# Reading the interface of a minibinder against a Pelagibacter Gcp-like protein

The starting design is a helical minibinder of 63 residues that rests its first and third helices against a Gcp-like domain-containing protein from Pelagibacter.

Target sequence: MTNLVIDAASDKIFFSIIKDSKSYTTEHSNSRENFDKLVKLLNKFLSEKDTNINQIKKIYINRGPGKFSSLRTSISIAKALSLANRIELVGFTSMDIKNINDYKKLIELDNEDKLTKDLINPVYSS

Starting binder: MSLKELLQAVVKELKKRYKKKKEEGDDENAEKIQRKIDKLQELIKNPDNPELMDMFIDELEED

Folding the sequences together gives this model.
Amino acid sequence: MTNLVIDAASDKIFFSIIKDSKSYTTEHSNSRENFDKLVKLLNKFLSEKDTNINQIKKIYINRGPGKFSSLRTSISIAKALSLANRIELVGFTSMDIKNINDYKKLIELDNEDKLTKDLINPVYSS
Amino acid sequence: MSLKELLQAVVKELKKRYKKKKEEGDDENAEKIQRKIDKLQELIKNPDNPELMDMFIDELEED
Repeated sequence: MTNLVIDAASDKIFFSIIKDSKSYTTEHSNSRENFDKLVKLLNKFLSEKDTNINQIKKIYINRGPGKFSSLRTSISIAKALSLANRIELVGFTSMDIKNINDYKKLIELDNEDKLTKDLINPVYSS
Repeated sequence: MSLKELLQAVVKELKKRYKKKKEEGDDENAEKIQRKIDKLQELIKNPDNPELMDMFIDELEED
């Protein structure tokens, strides 16, 4: 079972594949890429990991907190991929993990029903 | 996978969901799906238009 993580909430963009209780994570500088450029980055990552999008069972998307433009674009890409490939979309926040090495923890949190599966929207400023 | 290919794949899935909602008699949700399809087809015809891209992103945010 293979799961994808999209995390653009910080100054870096992280993509991660979680497979067989291991994660393979890459980082990119967050240059506020538009929708097309971020799709190209994701496709390059999947290709480098020999992963086709139709192998992905779930997408974990970081809802924030973070910069509005980055969250808007990354969440929109996650939603488009979910629609196009019928992939379950699951939201998390940066408070659910301590660092990028903890992405495997998302599987445990999801199994414990501790993650949000409705209203996949950016975390609003108070 | 190119942006156009992704958007075309989204349209294909939405058309399946539209047909299913019409068969179920759920005209309200079928109409919502049709509006998304129409907007996506406009974006596919002019993928460099930032206003059309913003409209598509706004539709995704509403869901």

Plausible as they may be, all structures and binding effects here are computed predictions, not measurements.

On binder helix 1, Leu3 lies against target Phe35 and Asp36, Leu6 against target Ala80 and Leu81, and Val10 against target Ala80 and Leu83, while Glu13 forms a salt bridge with target Arg86. On helix 3, Met53, Phe56 and Ile57 gather around target Phe35. Binder Asp54, Asp58 and Glu61 pair with target Arg72.

Each mutant is compared with the parent, meaning the best design so far. All changes are in the binder and carry forward only if the mutant becomes the parent.

## Helix 3, the tail loop and the edge of helix 1

Q: Does predicted binding get worse or better with Glu13Gln and Leu60Pro?

A: Most likely neither. Gln13 loses the salt bridge but touches target Leu83, Ala84 and Arg86. In the tail loop, Pro60 gives up leucine's contacts with target Ser76 and Lys79. The backbone of binder Phe56 takes over the hydrogen bond to that lysine, which may compensate.

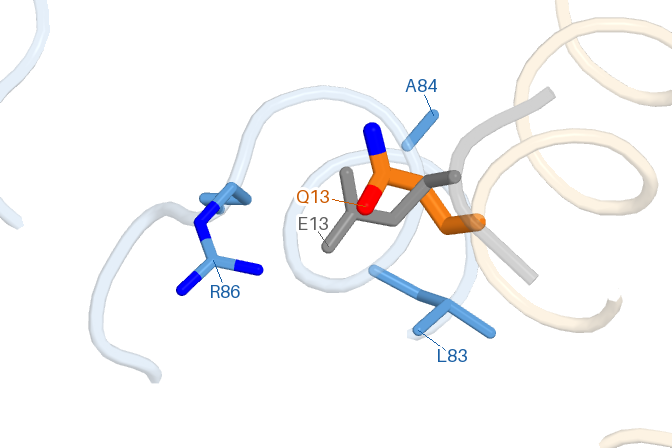
Glu13Gln, with the old side chain in gray, the new in orange, and target Leu83, Ala84 and Arg86 in blue. Throughout, dashed lines are the polar contacts of just the one model drawn; a bond that most other predictions lack is treated as absent in the text.

Q: Which direction does modelled binding move with Ala9Glu and Leu60Gly?

A: Nowhere; it stays flat. Position 9 only grazes target Ala84 with either side chain. Gly60 lets go of the target, and again binder Phe56 bonds to target Lys79 while binder Ile57 reaches target Pro122. Leu60 appears replaceable.

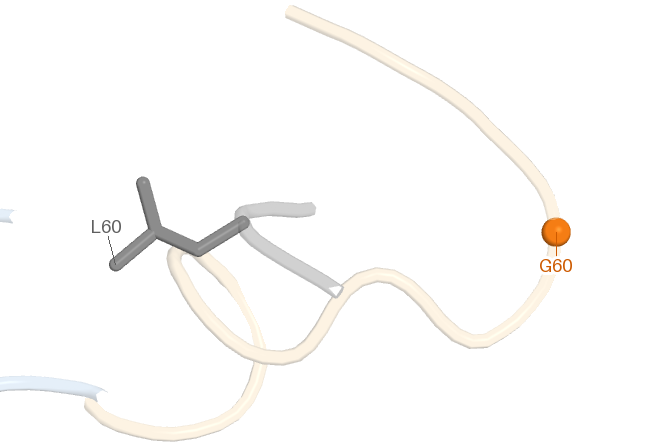
Leu60Gly, with the old binder laid onto the new pose and no target residue near enough to draw.

Q: Would ordering Ile57Tyr with Asp58Gln give me a better binder?

A: No, an equivalent one is predicted. Tyr57 stays against target Arg72 but trades target Phe35 and Ser76 for Ile75. Neutral Gln58 loses its salt bridge to target Arg72, perhaps at little cost because other binder acids serve that arginine.

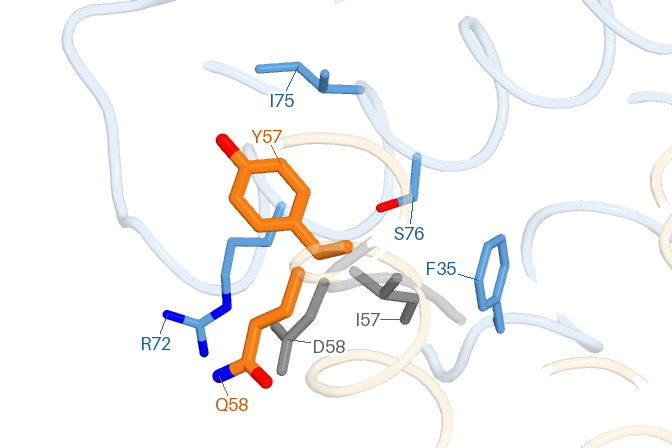
Ile57Tyr and Asp58Gln beside target Phe35, Arg72, Ile75 and Ser76.

Q: If the parent acquires Met53Arg and Phe56Leu, which way is binding expected to move?

A: Probably nowhere. Both new side chains still meet target Phe35, and Leu56 adds target Ser76, though binder Asp54 loses its bridge to target Arg72. Leucine and the hydrocarbon stem of arginine plausibly cover the aromatic ring well enough.

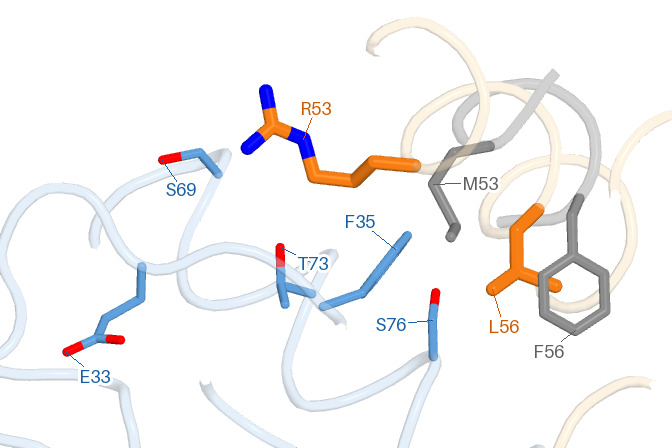
Met53Arg and Phe56Leu near target Glu33, Phe35 and Ser76, with the old binder laid onto the new pose.

Q: Do Ile57Leu and Leu60Pro make this binder stickier?

A: No, it is predicted to be about equally sticky. Leu57 keeps target Arg72 and leaves target Phe35 and Ser76 for Ile75. Pro60 disengages, and the hydrogen bond to target Lys79 once more passes to binder Phe56.

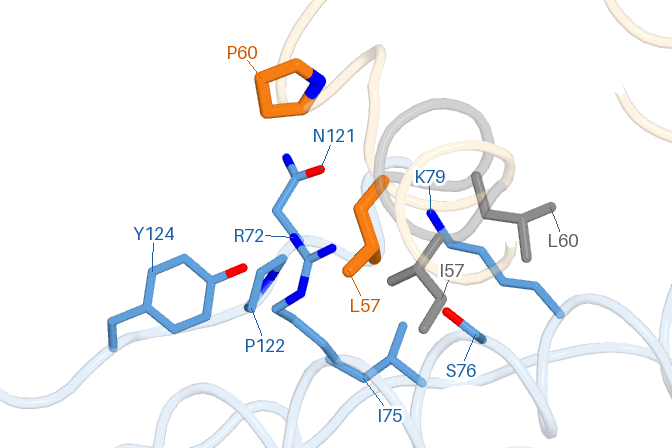
Ile57Leu and Leu60Pro near target Arg72, Ile75, Ser76 and Lys79, with the old binder laid onto the new pose.

## The contact faces of the two helices

Q: Is the computed effect of Leu6Glu and Asp54Glu on affinity positive, negative or null?

A: Strongly negative. No reliable bound arrangement emerges, so the reason must be inferred. Glu6 would put a charge where leucine meets nonpolar target Ala80 and Leu81. That looks harsher than lengthening the acid that pairs with target Arg72, but the changes are not tested separately.

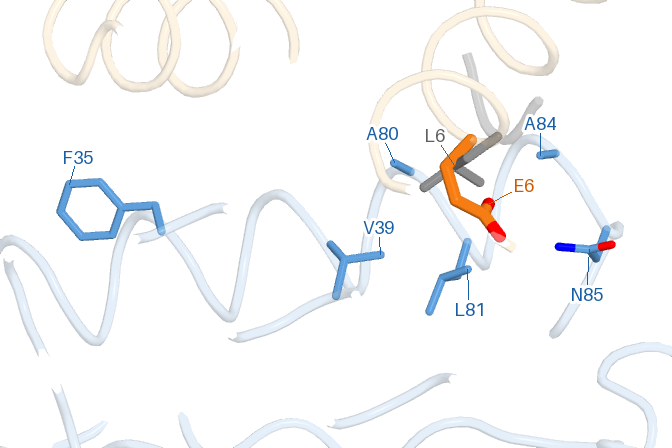
Leu6Glu among target Phe35, Val39, Ala80 and Leu81.

Q: Does predicted binding get worse or better with Val10Trp and Arg17Asp?

A: Worse, most likely, and the binder's placement becomes uncertain. Val10 fits against target Ala80 and Leu83, where tryptophan may be too bulky. Arg17 only brushes target Leu83, though reversing its charge could also matter.

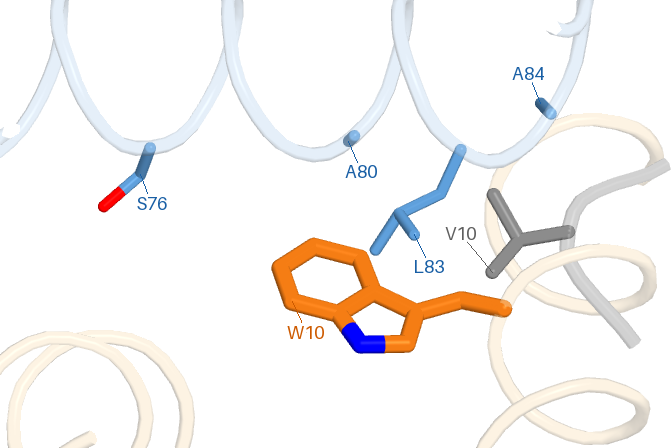
Val10Trp beside target Ser76, Ala80, Leu83 and Ala84.

Q: Which direction does modelled binding move with Met53Val and Ile57Met?

A: It stays flat. The shorter Val53 no longer reaches target Phe35. Flexible Met57 keeps target Phe35 and Arg72 and swaps target Ser76 for Thr73. The contact made by Met53 seems dispensable here.

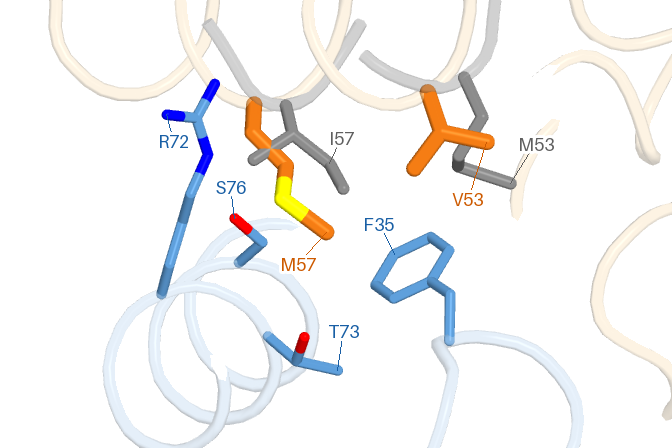
Ile57Met and Met53Val beside target Phe35, Arg72, Thr73 and Ser76.

Q: Would ordering Leu6Tyr with Glu61Ile give me a better binder?

A: No, a worse one is predicted, with no dependable pose. Tyrosine may crowd the leucine's site on target Ala80 and Leu81, and Ile61 cannot make glutamate's salt bridge to target Arg72. Either could be responsible.

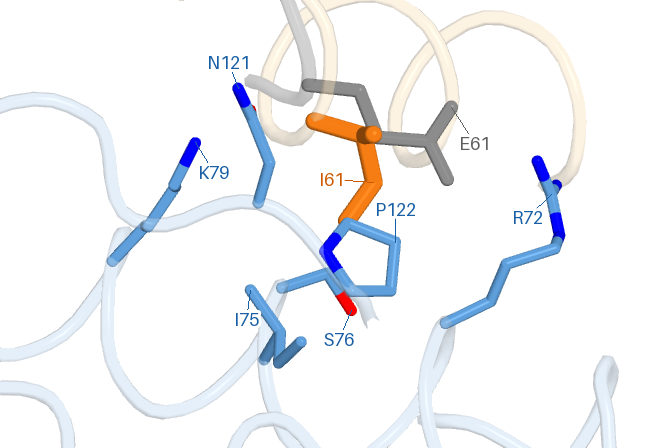
Glu61Ile near target Arg72, Ile75, Lys79 and Asn121.

Q: If the parent acquires Met1Tyr and Val10Phe, which way is binding expected to move?

A: Downward, most likely, and the new contacts cannot be read with confidence. Met1 bonds to target Asn43 through its backbone, as tyrosine also could. Suspicion therefore leans toward Phe10, another large ring facing target Ala80 and Leu83.

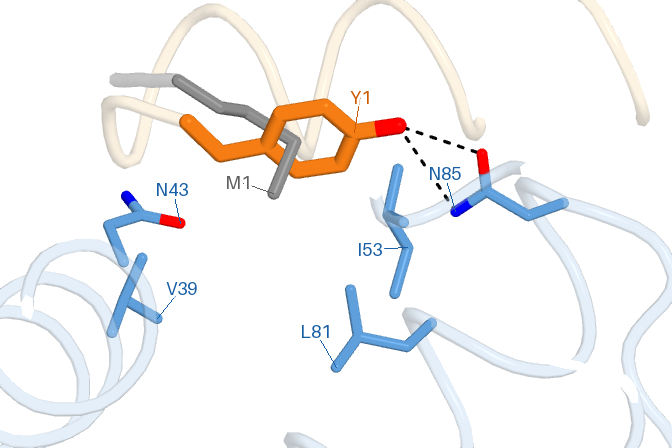
Met1Tyr near target Val39, Asn43, Leu81 and Asn85.

Q: Do Glu13Asp and Ile57Val make this binder stickier?

A: No, less sticky by prediction, with no settled pose. Each change removes one carbon. Asp13 may fall short of target Arg86, and Val57 may cover less of target Phe35, Arg72 and Ser76. Keeping a side chain's chemistry does not guarantee its reach.

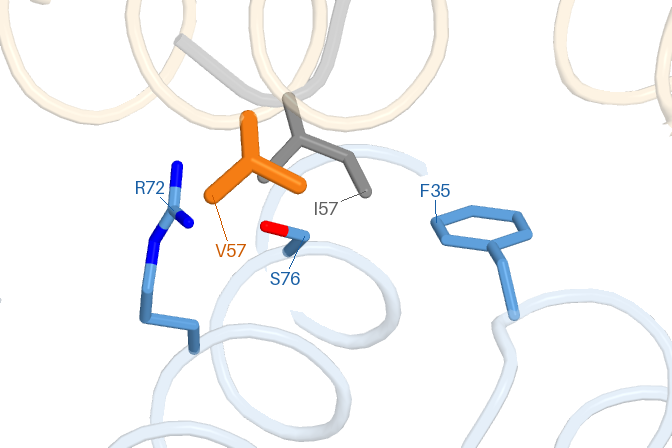
Ile57Val beside target Phe35, Arg72 and Ser76.

Q: Is the computed effect of Leu6Lys and Asp58Glu on affinity positive, negative or null?

A: Negative, by a wide margin, and the binder cannot be placed reliably. Glu58 keeps the charge that pairs with target Arg72, whereas Lys6 brings a charge to target Ala80 and Leu81. Mutants with either charge at position 6 fare very poorly, suggesting that this site needs a hydrophobic residue.

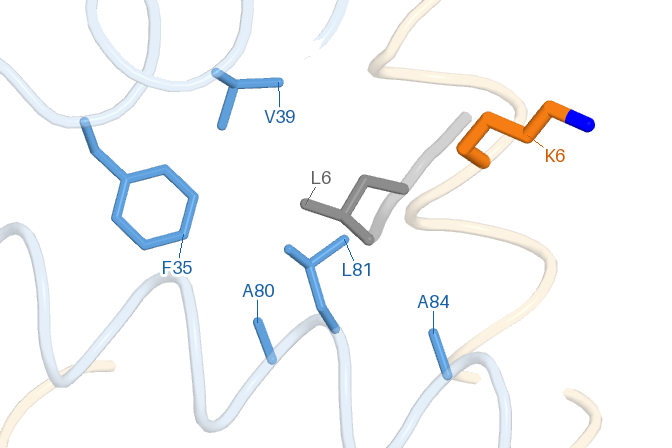
Leu6Lys near target Phe35, Ala80 and Leu81, with the mutant laid onto the parent's pose.

## Around target Phe35 and the helix from Arg72 to Ala84

Q: Does predicted binding get worse or better with Leu3Ile and Asp63Ser?

A: Most likely neither. Ile3 touches target Phe35 and Asp36 just as the equally sized leucine does, and binder Leu6 gains contact with that phenylalanine. Position 63 hardly reaches target Lys79 in either form.

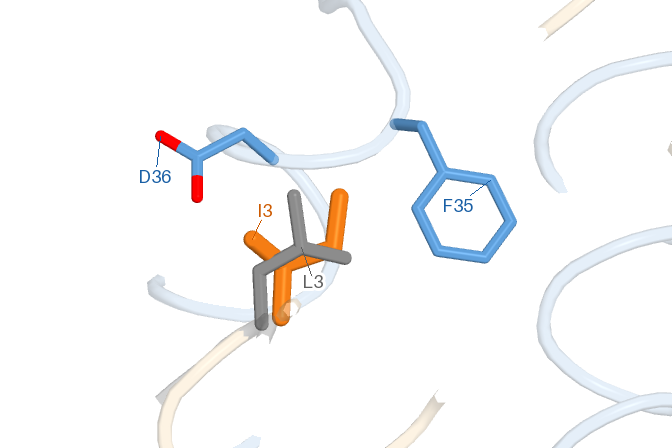
Leu3Ile beside target Phe35 and Asp36.

Q: Which direction does modelled binding move with Arg17Ile and Met53Gln?

A: Upward, and this mutant becomes the parent. Ile17 drops a faint contact with target Leu83. Position 53 moves from target Phe35 to Arg72, a reasonable neighbor for a polar amide.

Elsewhere, binder Asp48 meets target Asn34 and hydrogen-bonds to the backbone of target Phe35, while binder Glu61 bonds to the backbone of target Leu119. The gain may come from a shift in how the binder sits, and neither change can be credited alone.

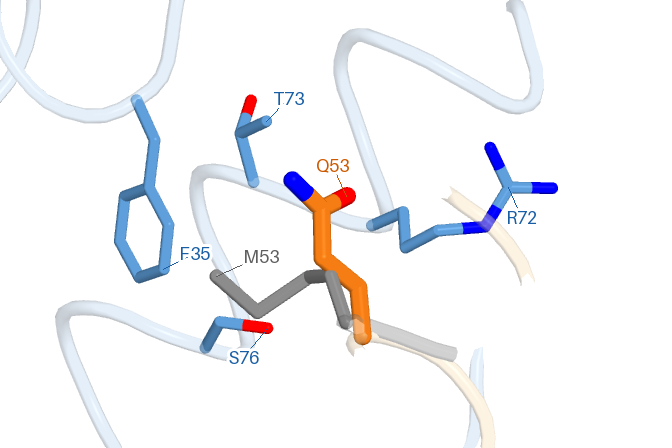
Met53Gln near target Phe35, Arg72, Thr73 and Ser76, with the old binder laid onto the new pose.

Q: Would ordering Val10Ile with Asp48Ile give me a better binder than I have now?

A: No, a far worse one is predicted. Ile10 adds target Ala84 to its contacts, but Ile48 loses target Asn34 and the hydrogen bond to target Phe35, which a hydrocarbon side chain cannot make. Helix 3 regains contact with target Phe35, while binder Pro50 leaves target Arg72 and binder Ile57 loses its backbone bond to target Lys79. The lost polar anchor, extra bulk at position 10, or both may unseat the binder.

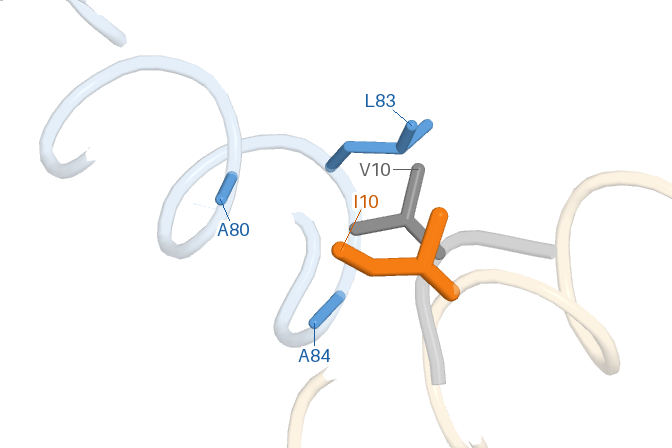
Val10Ile beside target Ala80, Leu83 and Ala84.

Q: If the parent acquires Val10Ala and Ile17Arg, which way is binding expected to move?

A: Upward, most likely, making this the new parent, with Gln53 retained. Ala10 keeps target Leu83 but leaves target Ala80. Binder Glu13 and Leu14 now also lie against target Leu83, and Glu13 against target Arg86, so a smaller residue may let helix 1 settle closer. The restored Arg17 sits near target Arg86, a like-charge pairing that does not obviously explain the gain.

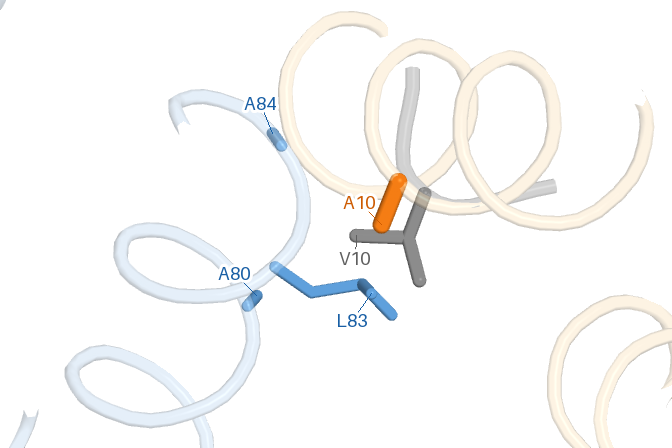
Val10Ala beside target Ala80, Leu83 and Ala84.

Q: Do Ile57Leu and Glu59Val make this binder stickier?

A: No, it is predicted to be less sticky. Leu57 keeps target Arg72 and Ile75 but loses target Asn121 and the backbone bond to target Lys79. Binder Asp48 loses its hydrogen bond, and binder Pro50 and Gln53 slip off target Arg72. Position 59 has no lasting contact before or after, so any effect it has is probably indirect.

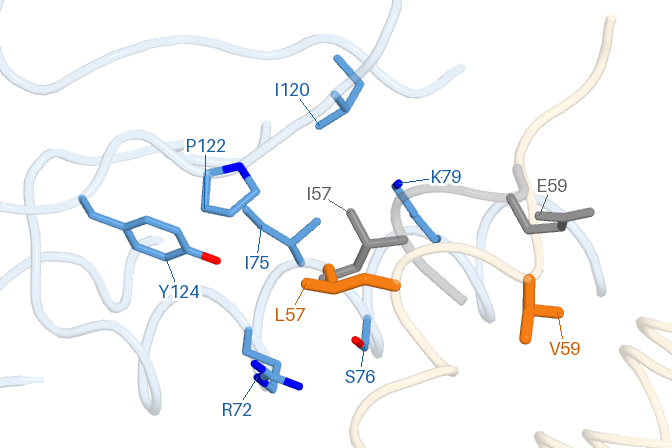
Ile57Leu and Glu59Val near target Arg72, Ile75, Lys79 and Pro122.

Q: Is the computed effect of Leu3Phe and Ile57Leu on affinity positive, negative or null?

A: Strongly positive, and both changes are kept. Where Leu3 touches target Phe35, Asp36 and Val39, Phe3 spans target Phe35, Ser76 and Ile77 and bonds through its backbone to target Asp36. Leu57 holds target Arg72, Ile75 and the bond to Lys79, trading target Asn121 for Ser76 and Pro122. Binder Met1 releases target Asn43.

Other mutants carrying Ile57Leu show no gain, which hints that the new ring matters, perhaps by bridging two target helices. Leu3Phe is never tried alone, however, so the result belongs to the pair.

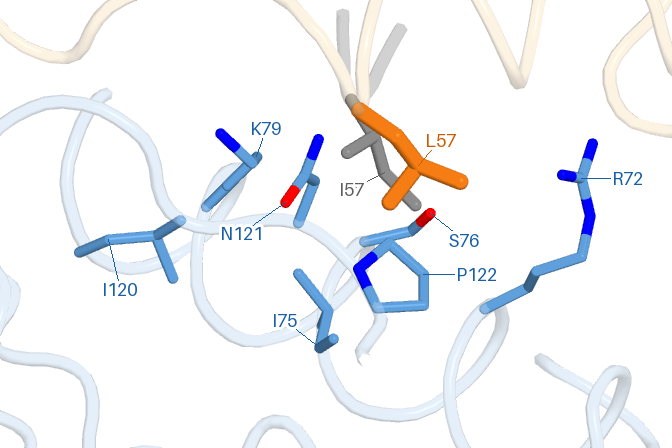
Ile57Leu among target Arg72, Ile75, Ser76, Lys79 and Pro122.

## The whole interface

The best design carries Leu3Phe, Val10Ala, Met53Gln and Ile57Leu, and is predicted to bind far better than the start.

Final binder: MSFKELLQAAVKELKKRYKKKKEEGDDENAEKIQRKIDKLQELIKNPDNPELQDMFLDELEED

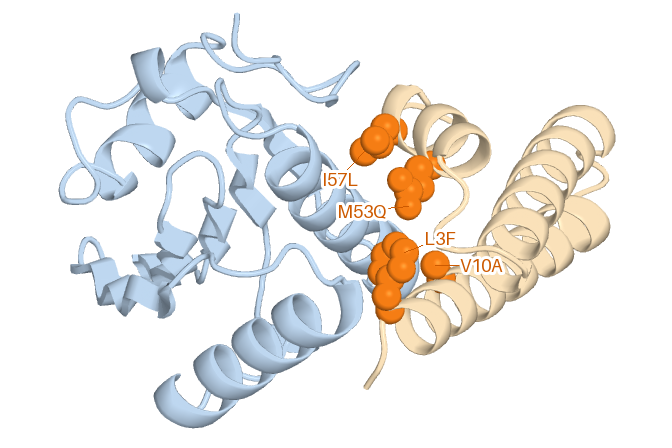
The final complex, with the target in pale blue, the binder in pale orange and side chains that differ from the start as orange spheres.

On binder helix 1, the predictions favor nonpolar side chains sized to their sites: an aromatic ring at position 3 against target Phe35 and Ile77, leucine at 6 against target Ala80 and Leu81, and a small residue at 10 against target Leu83 and Ala84. Glutamate at 13 pairs with target Arg86, though glutamine is tolerated in the starting design.

On helix 3, they favor glutamine at 53 and an acid at 54 to engage target Arg72, with hydrophobic residues at 56 and 57 around target Ser76. The tail follows a target loop, with binder Leu60 on target Leu119, and binder Glu61 bonding backbone to backbone with target Asp118 while pairing with target Lys79.

Because the changes come in pairs, the cautions are inferences. The predictions argue against charge or tyrosine at binder position 6, anything larger than valine at 10, shortening 13 and 57 together, and a hydrophobic replacement for Asp48 where it bonds to the target's backbone.